Q: The starting design is an 81-residue minibinder against a DUF1810 domain-containing protein.

The target sequence is: MVSTSDPFDLQRFVDAQDPVYDTVIAELRAGRKRTHWIWFIFPQLRGLGRSPTAQHYGIASREEAVAYLAHDVLGPRLRECTRLVLAIEGRSIGEAFGSPDDLKLRSSMTLFARCADDNADFLAVLDKFYGGEPDPATVSRL

The binder sequence is: MTEEDLKLPAVIKGGITVHKIPSLPGVMAKVKKKEEIVKFAKENGIEVEVYKDGDRYNVEAEAKSPKLALKVIEIMEKNMN

Backbone model:
């Protein structure tokens, strides 16, 4: 259900993250993603993935991404997770995230780099792991 | 993993991820062997995606019910090692 206090239903992300967030952090600190959480930890624009899961956790608009970043829980979690990605050493992002989650991460960092006022960490991930190249599919849809 | 775990919006247990969207479970695991999972999914009309990841496979199954999700989980557990 979508309400006027949560017009984008961002609660769907909180609900998915809360039971598993400690596991996500542990895997990121270890520098290797081992379980499946990409969609609701590093969301991407809706339309890039075809599965019902990808559609459900897809960010529908720039306005939703801005609201996500401003959210008291989701914004800080995204920035914490992004900083942990930046801390990964000795592995390519493909080794750390696997296929296709390395591509989903790129899409997510591109989205939030384009929507955040303070976007330094999102850009740094793109620089470190993707040669500074944003996801063109995300750019063309914003 | 139990029926009670499937009441949560998401759960990660024993290397298997389950989440609900909006009302039906998606089940994901990294497995050594994918063939039994793919066969079960085909026989039961379960949409499945498989991504090779080194010597293992990331398998994503969109179970049509909690009962089918539990069966997929059981098969994934048999094929993780």
């Amino acid at each position: 259900m979508v309400s006027t206090s949560d017009p984008f239903d961002l609660q769907r992300f909180v609900d998915a993250q809360d039971p598993v967030y400690d596991t996500v952090i542990a895997e990121l600190r270890a520098g290797r993603k081992r379980t499946h959480w990409i969609w609701f930890i590093f969301p991407q624009l809706r339309g890039l993935g075809r599965s019902p899961t990808a559609q459900h956790y897809g960010i529908a608009s720039r306005e939703e991404a801005v609201a996500y970043l401003a959210h008291d829980v989701l914004g800080p979690r995204l920035r914490e997770c992004t900083r942990l990605v930046l801390a990964i050493e000795g592995r390519s992002i493909g080794e750390a995230f696997g296929s296709p989650d390395d591509l989903k991460l790129r899409s997510s960092m591109t989205l939030f780099a384009r929507c955040a006022d303070d976007n330094a960490d999102f850009l740094a991930v793109l620089d470190k792991f993707y040669g500074g190249e944003p996801d063109p599919a995300t750019v063309s849809r914003l | 993993m139990t029926e009670e775990d499937l009441k949560l919006p998401a759960v990660i247990k024993g290397g298997i991820t389950v989440h609900k969207i909006p009302s039906l479970p998606g089940v994901m695991a990294k497995v050594k062997k994918k063939e039994e999972i793919v066969k079960f999914a085909k026989e039961n009309g379960i949409e499945v995606e498989v991504y090779k990841d080194g010597d293992r496979y990331n398998v994503e199954a969109e179970a049509k019910s909690p009962k089918l999700a539990l069966k997929v989980i059981e098969i994934m557990e048999k094929n993780m090692n």

How does the binder sit?

A: All structures and binding outcomes here are computed, not measured. The binder lays its strands across the target. Binder Thr17 and Asn58 hydrogen-bond to target His36, while binder Met28 and Glu60 lie against target Trp39. Binder Ile12 meets target Val20, Thr23 and Thr35, and binder Ile21 rests on the target helix carrying Pro52, Thr53, His56 and Tyr57.

Q: Each step alters the parent sequence, meaning the best binder so far. What do p.Ala10Gln, p.Lys20Met and p.Asn58Gly do together?

A: Binder Ala10 touches target Ala16, binder Lys20 grazes target Tyr57, and binder Asn58 hydrogen-bonds to the target's His36 and Ser99 backbone. The variant is predicted to bind much more weakly, with no reliable placement. Losing the asparagine's bonds could contribute, but the substitutions cannot be separated.

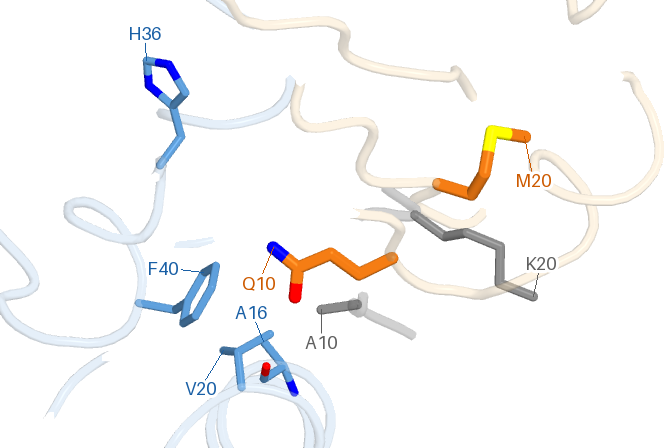
Binder p.Ala10Gln and p.Lys20Met, with old side chains gray and new ones orange, appear beside target Ala16, Val20, His36 and Phe40 in blue. Dashes in these pictures mark polar contacts in a single prediction; the text goes by what most predictions agree on, which may be fewer bonds.

Q: What about p.Thr17Glu alone?

A: Binder Thr17, on the second strand, lies against target His36 and hydrogen-bonds to its backbone. This substitution is predicted to be severely damaging. No trustworthy complex emerges, perhaps because long, charged glutamate cannot reproduce the close approach of threonine's hydroxyl.

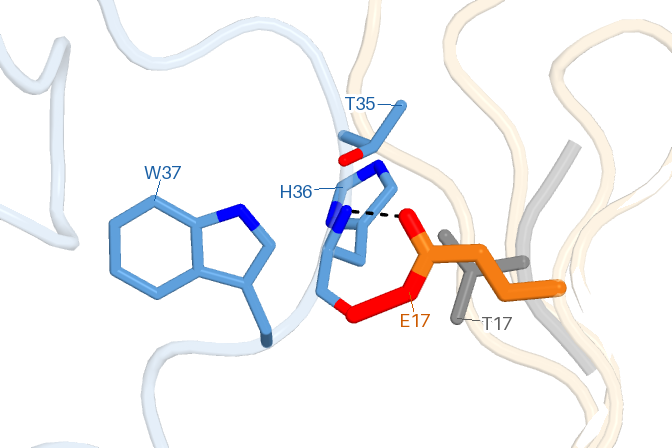
Binder p.Thr17Glu is shown with target Thr35, His36 and Trp37.

Q: And p.Ala10Gly with p.Ala29Gln?

A: Binder Ala10 meets target Ala16 from the first strand, and binder Ala29 brushes target His36 from the third. The pair is expected to hurt greatly, leaving the binding orientation uncertain. Glycine removes a methyl group and can loosen a strand, though the glutamine may also matter.

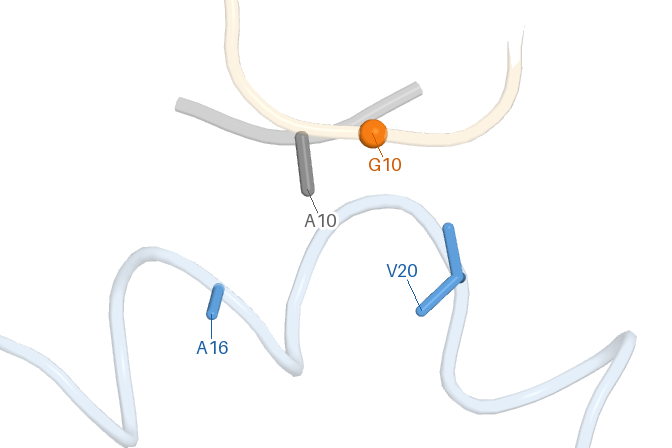
Binder p.Ala10Gly appears with target Ala16 and Val20.

Q: How does p.Met28Ala fare?

A: Binder Met28, on the third strand, contacts target His36 and Trp39. The variant is predicted to bind far more tightly and becomes the parent sequence. Alanine keeps only the histidine contact. The backbone of binder Lys20 gains a hydrogen bond to target Tyr57, binder His19 loses its bond to target Thr53, and binder Glu60 nears target Asp101. A smaller side chain probably lets the sheet settle more comfortably.

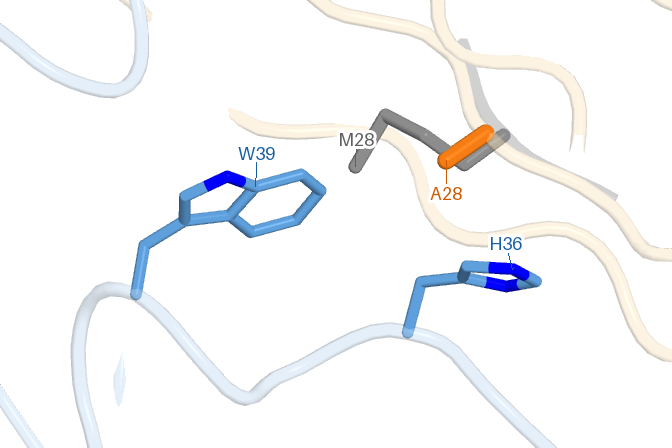
Binder p.Met28Ala is drawn beside target His36 and Trp39.

Q: What does p.Ala28Ser do at the same position?

A: Binder Ala28 rests against target His36. Serine is predicted to impair binding. It retains that contact, while binder Leu24 reaches target Pro52 and binder Glu60 forms a salt bridge with target Lys104. These gains do not explain the decline; partly burying a hydroxyl may be costly.

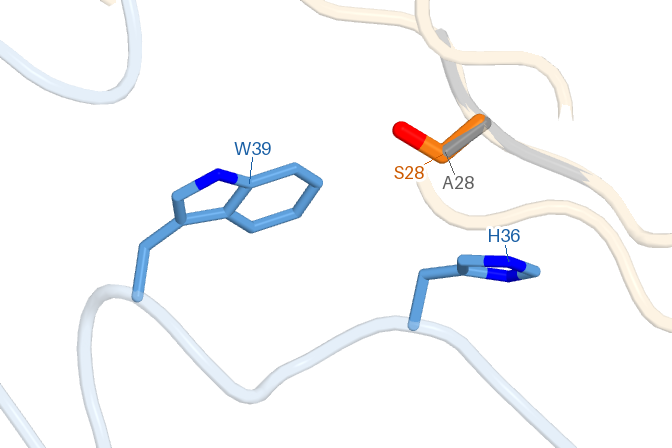
Binder p.Ala28Ser is shown near target His36 and Trp39.

Q: What happens with p.Ile21Val and p.Tyr51Ser?

A: Binder Ile21 covers target Pro52, Thr53 and His56, and binder Tyr51 leans on target Pro100. This step is predicted to be deleterious. Valine no longer reaches the histidine, and serine only skims target Ser99 and Pro100. Both give up nonpolar surface, so either could be responsible.

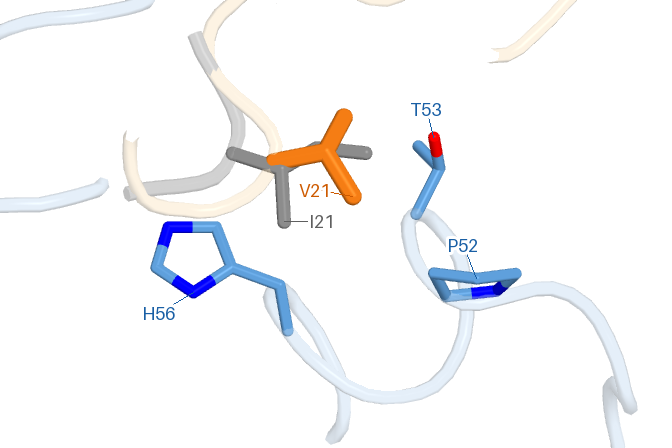
Binder p.Ile21Val appears with target Pro52, Thr53 and His56.

Q: And p.Glu60His?

A: Binder Glu60, on the fifth strand, touches target Trp39 near the similarly charged target Asp101. The variant is predicted to bind more weakly. Histidine removes that charge pairing and contacts target Trp39 and Thr53. Target Tyr57 regains binder Ile21 but loses its hydrogen bond to binder Lys20, so a shifted fit may outweigh any electrostatic relief.

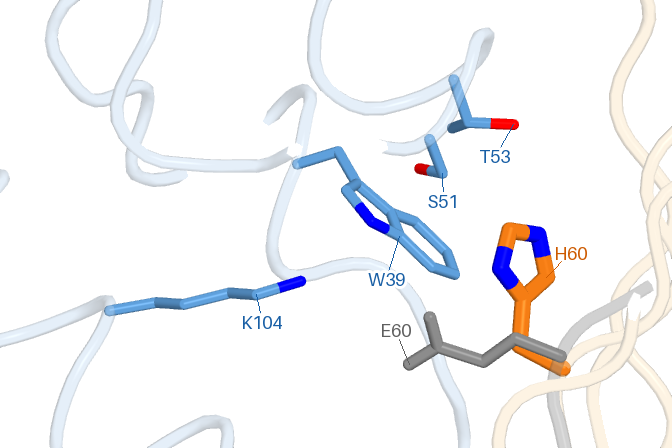
Binder p.Glu60His is drawn with target Trp39, Ser51, Thr53 and Lys104.

Q: What about p.His19Leu with p.Gly26Ala?

A: Binder His19, on the second strand, touches target Thr53, while binder Gly26 has no lasting contact. The pair is predicted to be beneficial, and both substitutions join the parent sequence. Leucine nestles against target Trp39 and Phe40, and alanine grazes target Thr53. A nonpolar side chain plausibly suits those aromatic rings, although its contribution is not isolated.

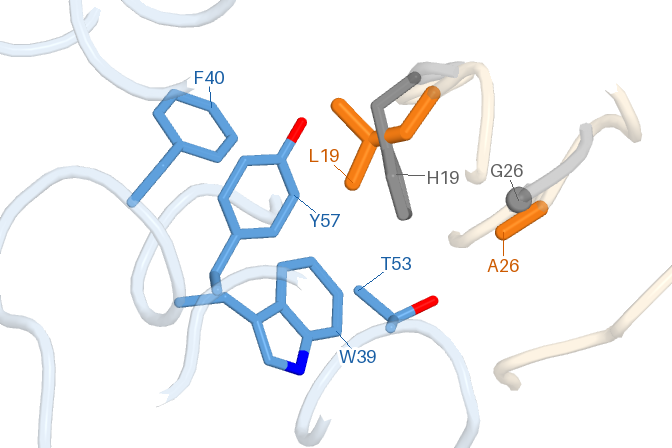
Binder p.His19Leu and p.Gly26Ala appear with target Trp39, Phe40, Thr53 and Tyr57.

Q: How do p.Ile21Ser, p.Asp53Glu and p.Asn58Gly fare?

A: Binder Ile21 now contacts target Thr53, His56 and Tyr57, binder Asp53 meets target Gly98, and binder Asn58 bonds to target His36 and Ser99. The combination is predicted to impair binding sharply. Serine loses hold of the helix, glutamate only brushes target Ser99, and glycine lacks the asparagine's hydrogen bonds. Weakening separate patches at once probably explains the drop.

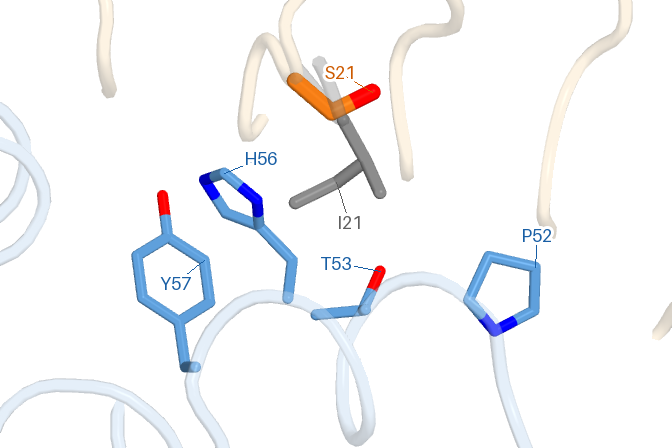
Binder p.Ile21Ser is shown with target Pro52, Thr53, His56 and Tyr57.

Q: What of p.Ala10Ile, p.Leu19Met and p.Ile37Leu?

A: Binder Ala10 touches target Ala16, binder Leu19 meets target Trp39 and Phe40, and binder Ile37 sits in a helix without steady target contact. This step is predicted to be strongly deleterious. The new isoleucine adds target Val20 and Phe40, methionine trades target Phe40 for Thr53, and binder Leu37 stays uninvolved. Binder Pro9 loses target Asp15, hinting that added bulk displaces the neighboring loop.

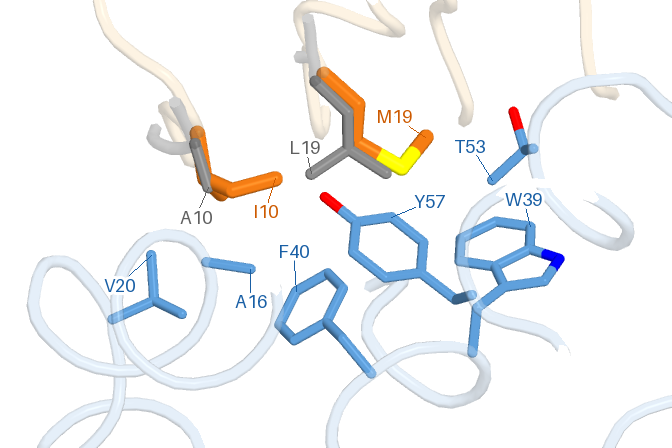
Binder p.Ala10Ile and p.Leu19Met appear with target Ala16, Val20, Trp39, Phe40, Thr53 and Tyr57.

Q: And p.Ile21Phe, p.Ala28Met and p.Glu62Leu?

A: Binder Ile21 lies on target Thr53, His56 and Tyr57, and binder Ala28 on target His36. Binder Glu62 touches target Pro52 and hydrogen-bonds to target Thr53. Together the substitutions are expected to hurt. Phenylalanine exchanges target Tyr57 for Pro52, leucine forfeits the hydrogen bond, and methionine reaches target Trp39 as binder Glu60 loses it. Restored bulk at binder position 28 is a plausible contributor, given the earlier single substitution.

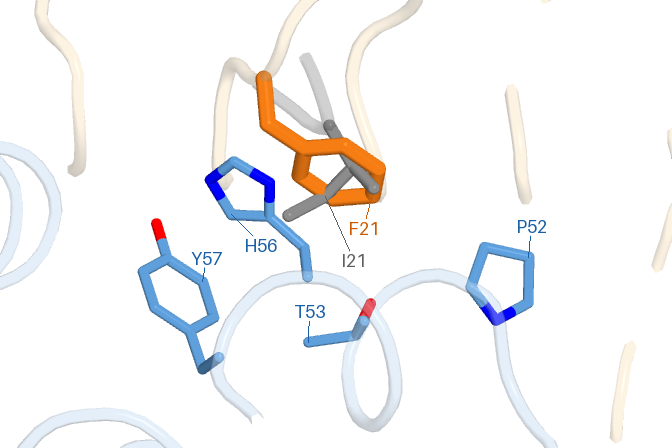
Binder p.Ile21Phe is drawn beside target Pro52, Thr53, His56 and Tyr57.

Q: What follows from p.Leu19Ser with p.Tyr51Leu?

A: Binder Leu19 contacts target Trp39 and Phe40, and binder Tyr51 contacts target Pro100. The variant is predicted to bind far more weakly and cannot be placed with confidence. Serine probably serves the aromatic patch poorly, and leucine lacks tyrosine's flat face for proline.

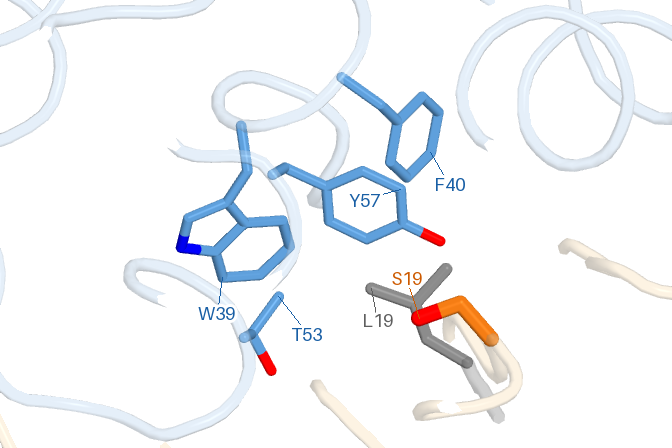
Binder p.Leu19Ser is shown with target Trp39, Phe40, Thr53 and Tyr57.

Q: What about p.Val11Ile, p.Ser23Asn and p.Pro25His?

A: Binder Val11 grazes target Val20, while binder Ser23 and Pro25 make no consistent contact. This step is predicted to improve binding and gives the new parent sequence. The replacements themselves engage no further, but binder Leu24 and Glu47 now meet target Pro52, and binder Ala26 settles on target Thr53. The effect looks indirect, possibly a reshaping of the turn into the third strand.

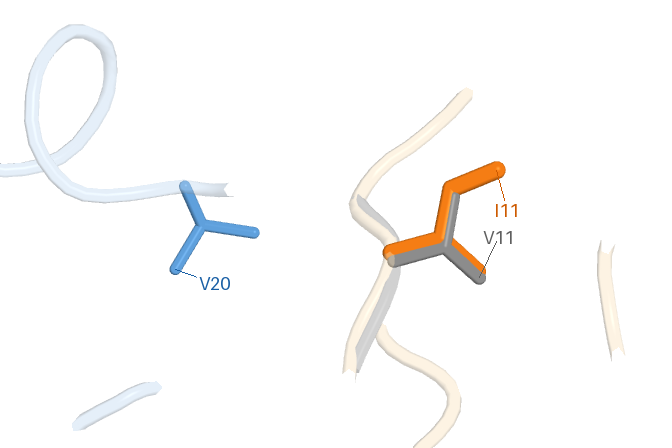
Binder p.Val11Ile appears beside target Val20.

Q: How do p.Ala26Gln and p.Asn58Tyr fare?

A: Binder Ala26 touches target Thr53, and binder Asn58 bonds to target His36 and Ser99. The pair is predicted to be damaging. Glutamine hydrogen-bonds to target Trp39 and Thr53, while tyrosine keeps the histidine bond but drops the serine one. Binder Leu19, Glu47 and Asp53 lose target Trp39, Pro52 and Gly98, respectively. New polar bonds apparently fail to repay the disturbed packing.

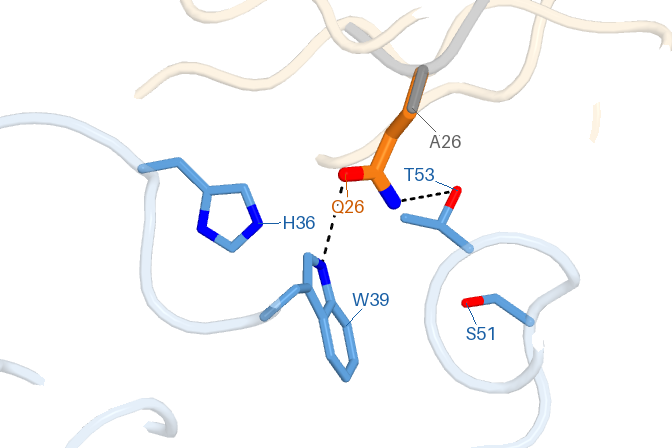
Binder p.Ala26Gln is drawn with target His36, Trp39, Ser51 and Thr53.

Q: And p.Ile11Glu, p.Ala28Lys and p.Glu60Met?

A: Binder Ile11 skims target Val20, binder Ala28 meets target His36, and binder Glu60 meets target Trp39. This combination is expected to hurt badly. Glutamate and methionine keep their predecessors' contacts. Lysine adds target Trp39 and a salt bridge to target Asp101, but approaches positively charged target Lys104, and binder Asn58 loses its bond to target His36. Crowding and repulsion may both contribute.

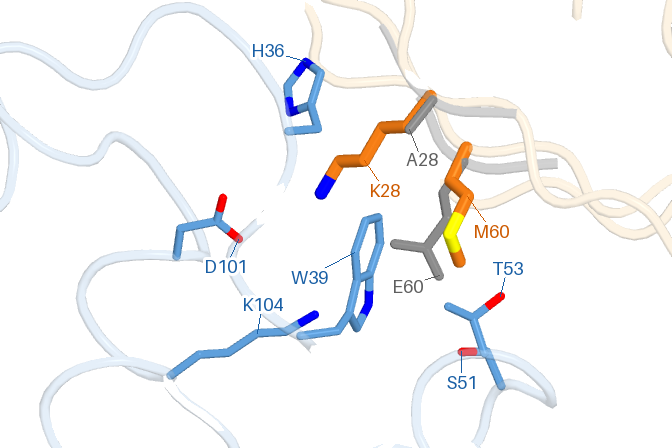
Binder p.Ala28Lys and p.Glu60Met appear with target His36, Trp39, Ser51, Thr53, Asp101 and Lys104.

Q: What happens with p.Ile11Val and p.Lys52Pro?

A: Binder Ile11 and Lys52 lightly touch target Val20 and Ser99, respectively. The pair is predicted to be neutral, so the parent sequence stays. Both contacts remain marginal. Unless the substitutions offset each other, this suggests that the isoleucine contributes little to the earlier gain.

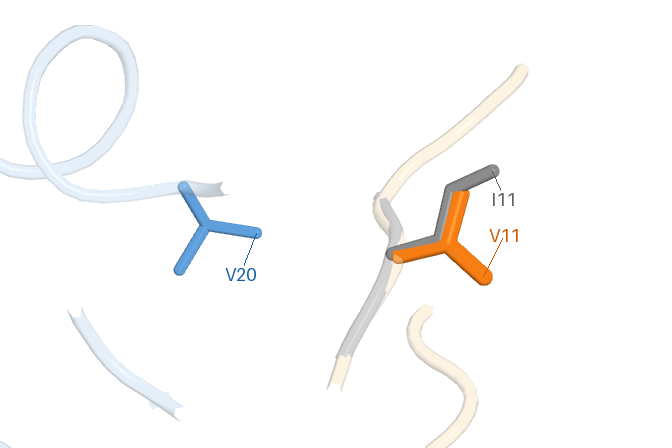
Binder p.Ile11Val is shown beside target Val20.

Q: Which design comes out best overall?

A: It carries p.Val11Ile, p.His19Leu, p.Ser23Asn, p.Pro25His, p.Gly26Ala and p.Met28Ala. It is predicted to bind far more tightly than the starting design, with a confidently modelled interface.

Its sequence is: MTEEDLKLPAIIKGGITVLKIPNLHAVAAKVKKKEEIVKFAKENGIEVEVYKDGDRYNVEAEAKSPKLALKVIEIMEKNMN

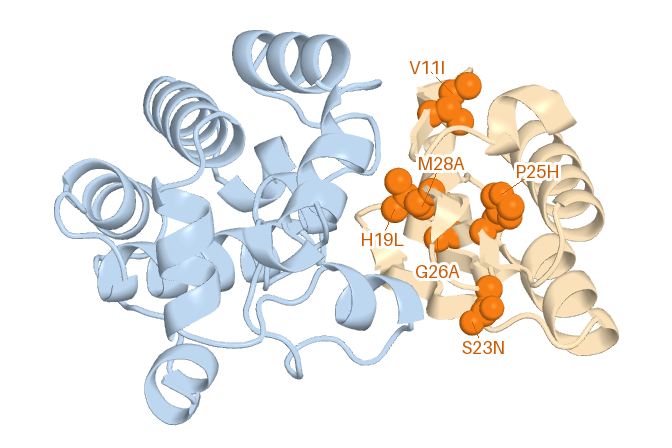
The whole final complex shows the target in pale blue and the binder in pale orange, with side chains that differ from the start as orange spheres.

Q: What does this target want from a binder?

A: The predictions favor small, nonpolar alanine at binder position 28 and threonine at 17, both against target His36; single substitutions support these choices. Combined steps suggest keeping binder Leu19 against target Trp39 and Phe40, binder Ile21 along the helix bearing target His56, and compact binder Ala10 beside target Ala16. They also favor aromatic binder Tyr51 on target Pro100 and hydrogen bonding from binder Asn58 and Glu62. Beside target Trp39, binder position 60 prefers glutamate to histidine.

The predictions argue against bulk or polarity at binder position 28, trimming the nonpolar side chains at 19 and 21, and adding hydrogen bonds or salt bridges at the expense of existing packing.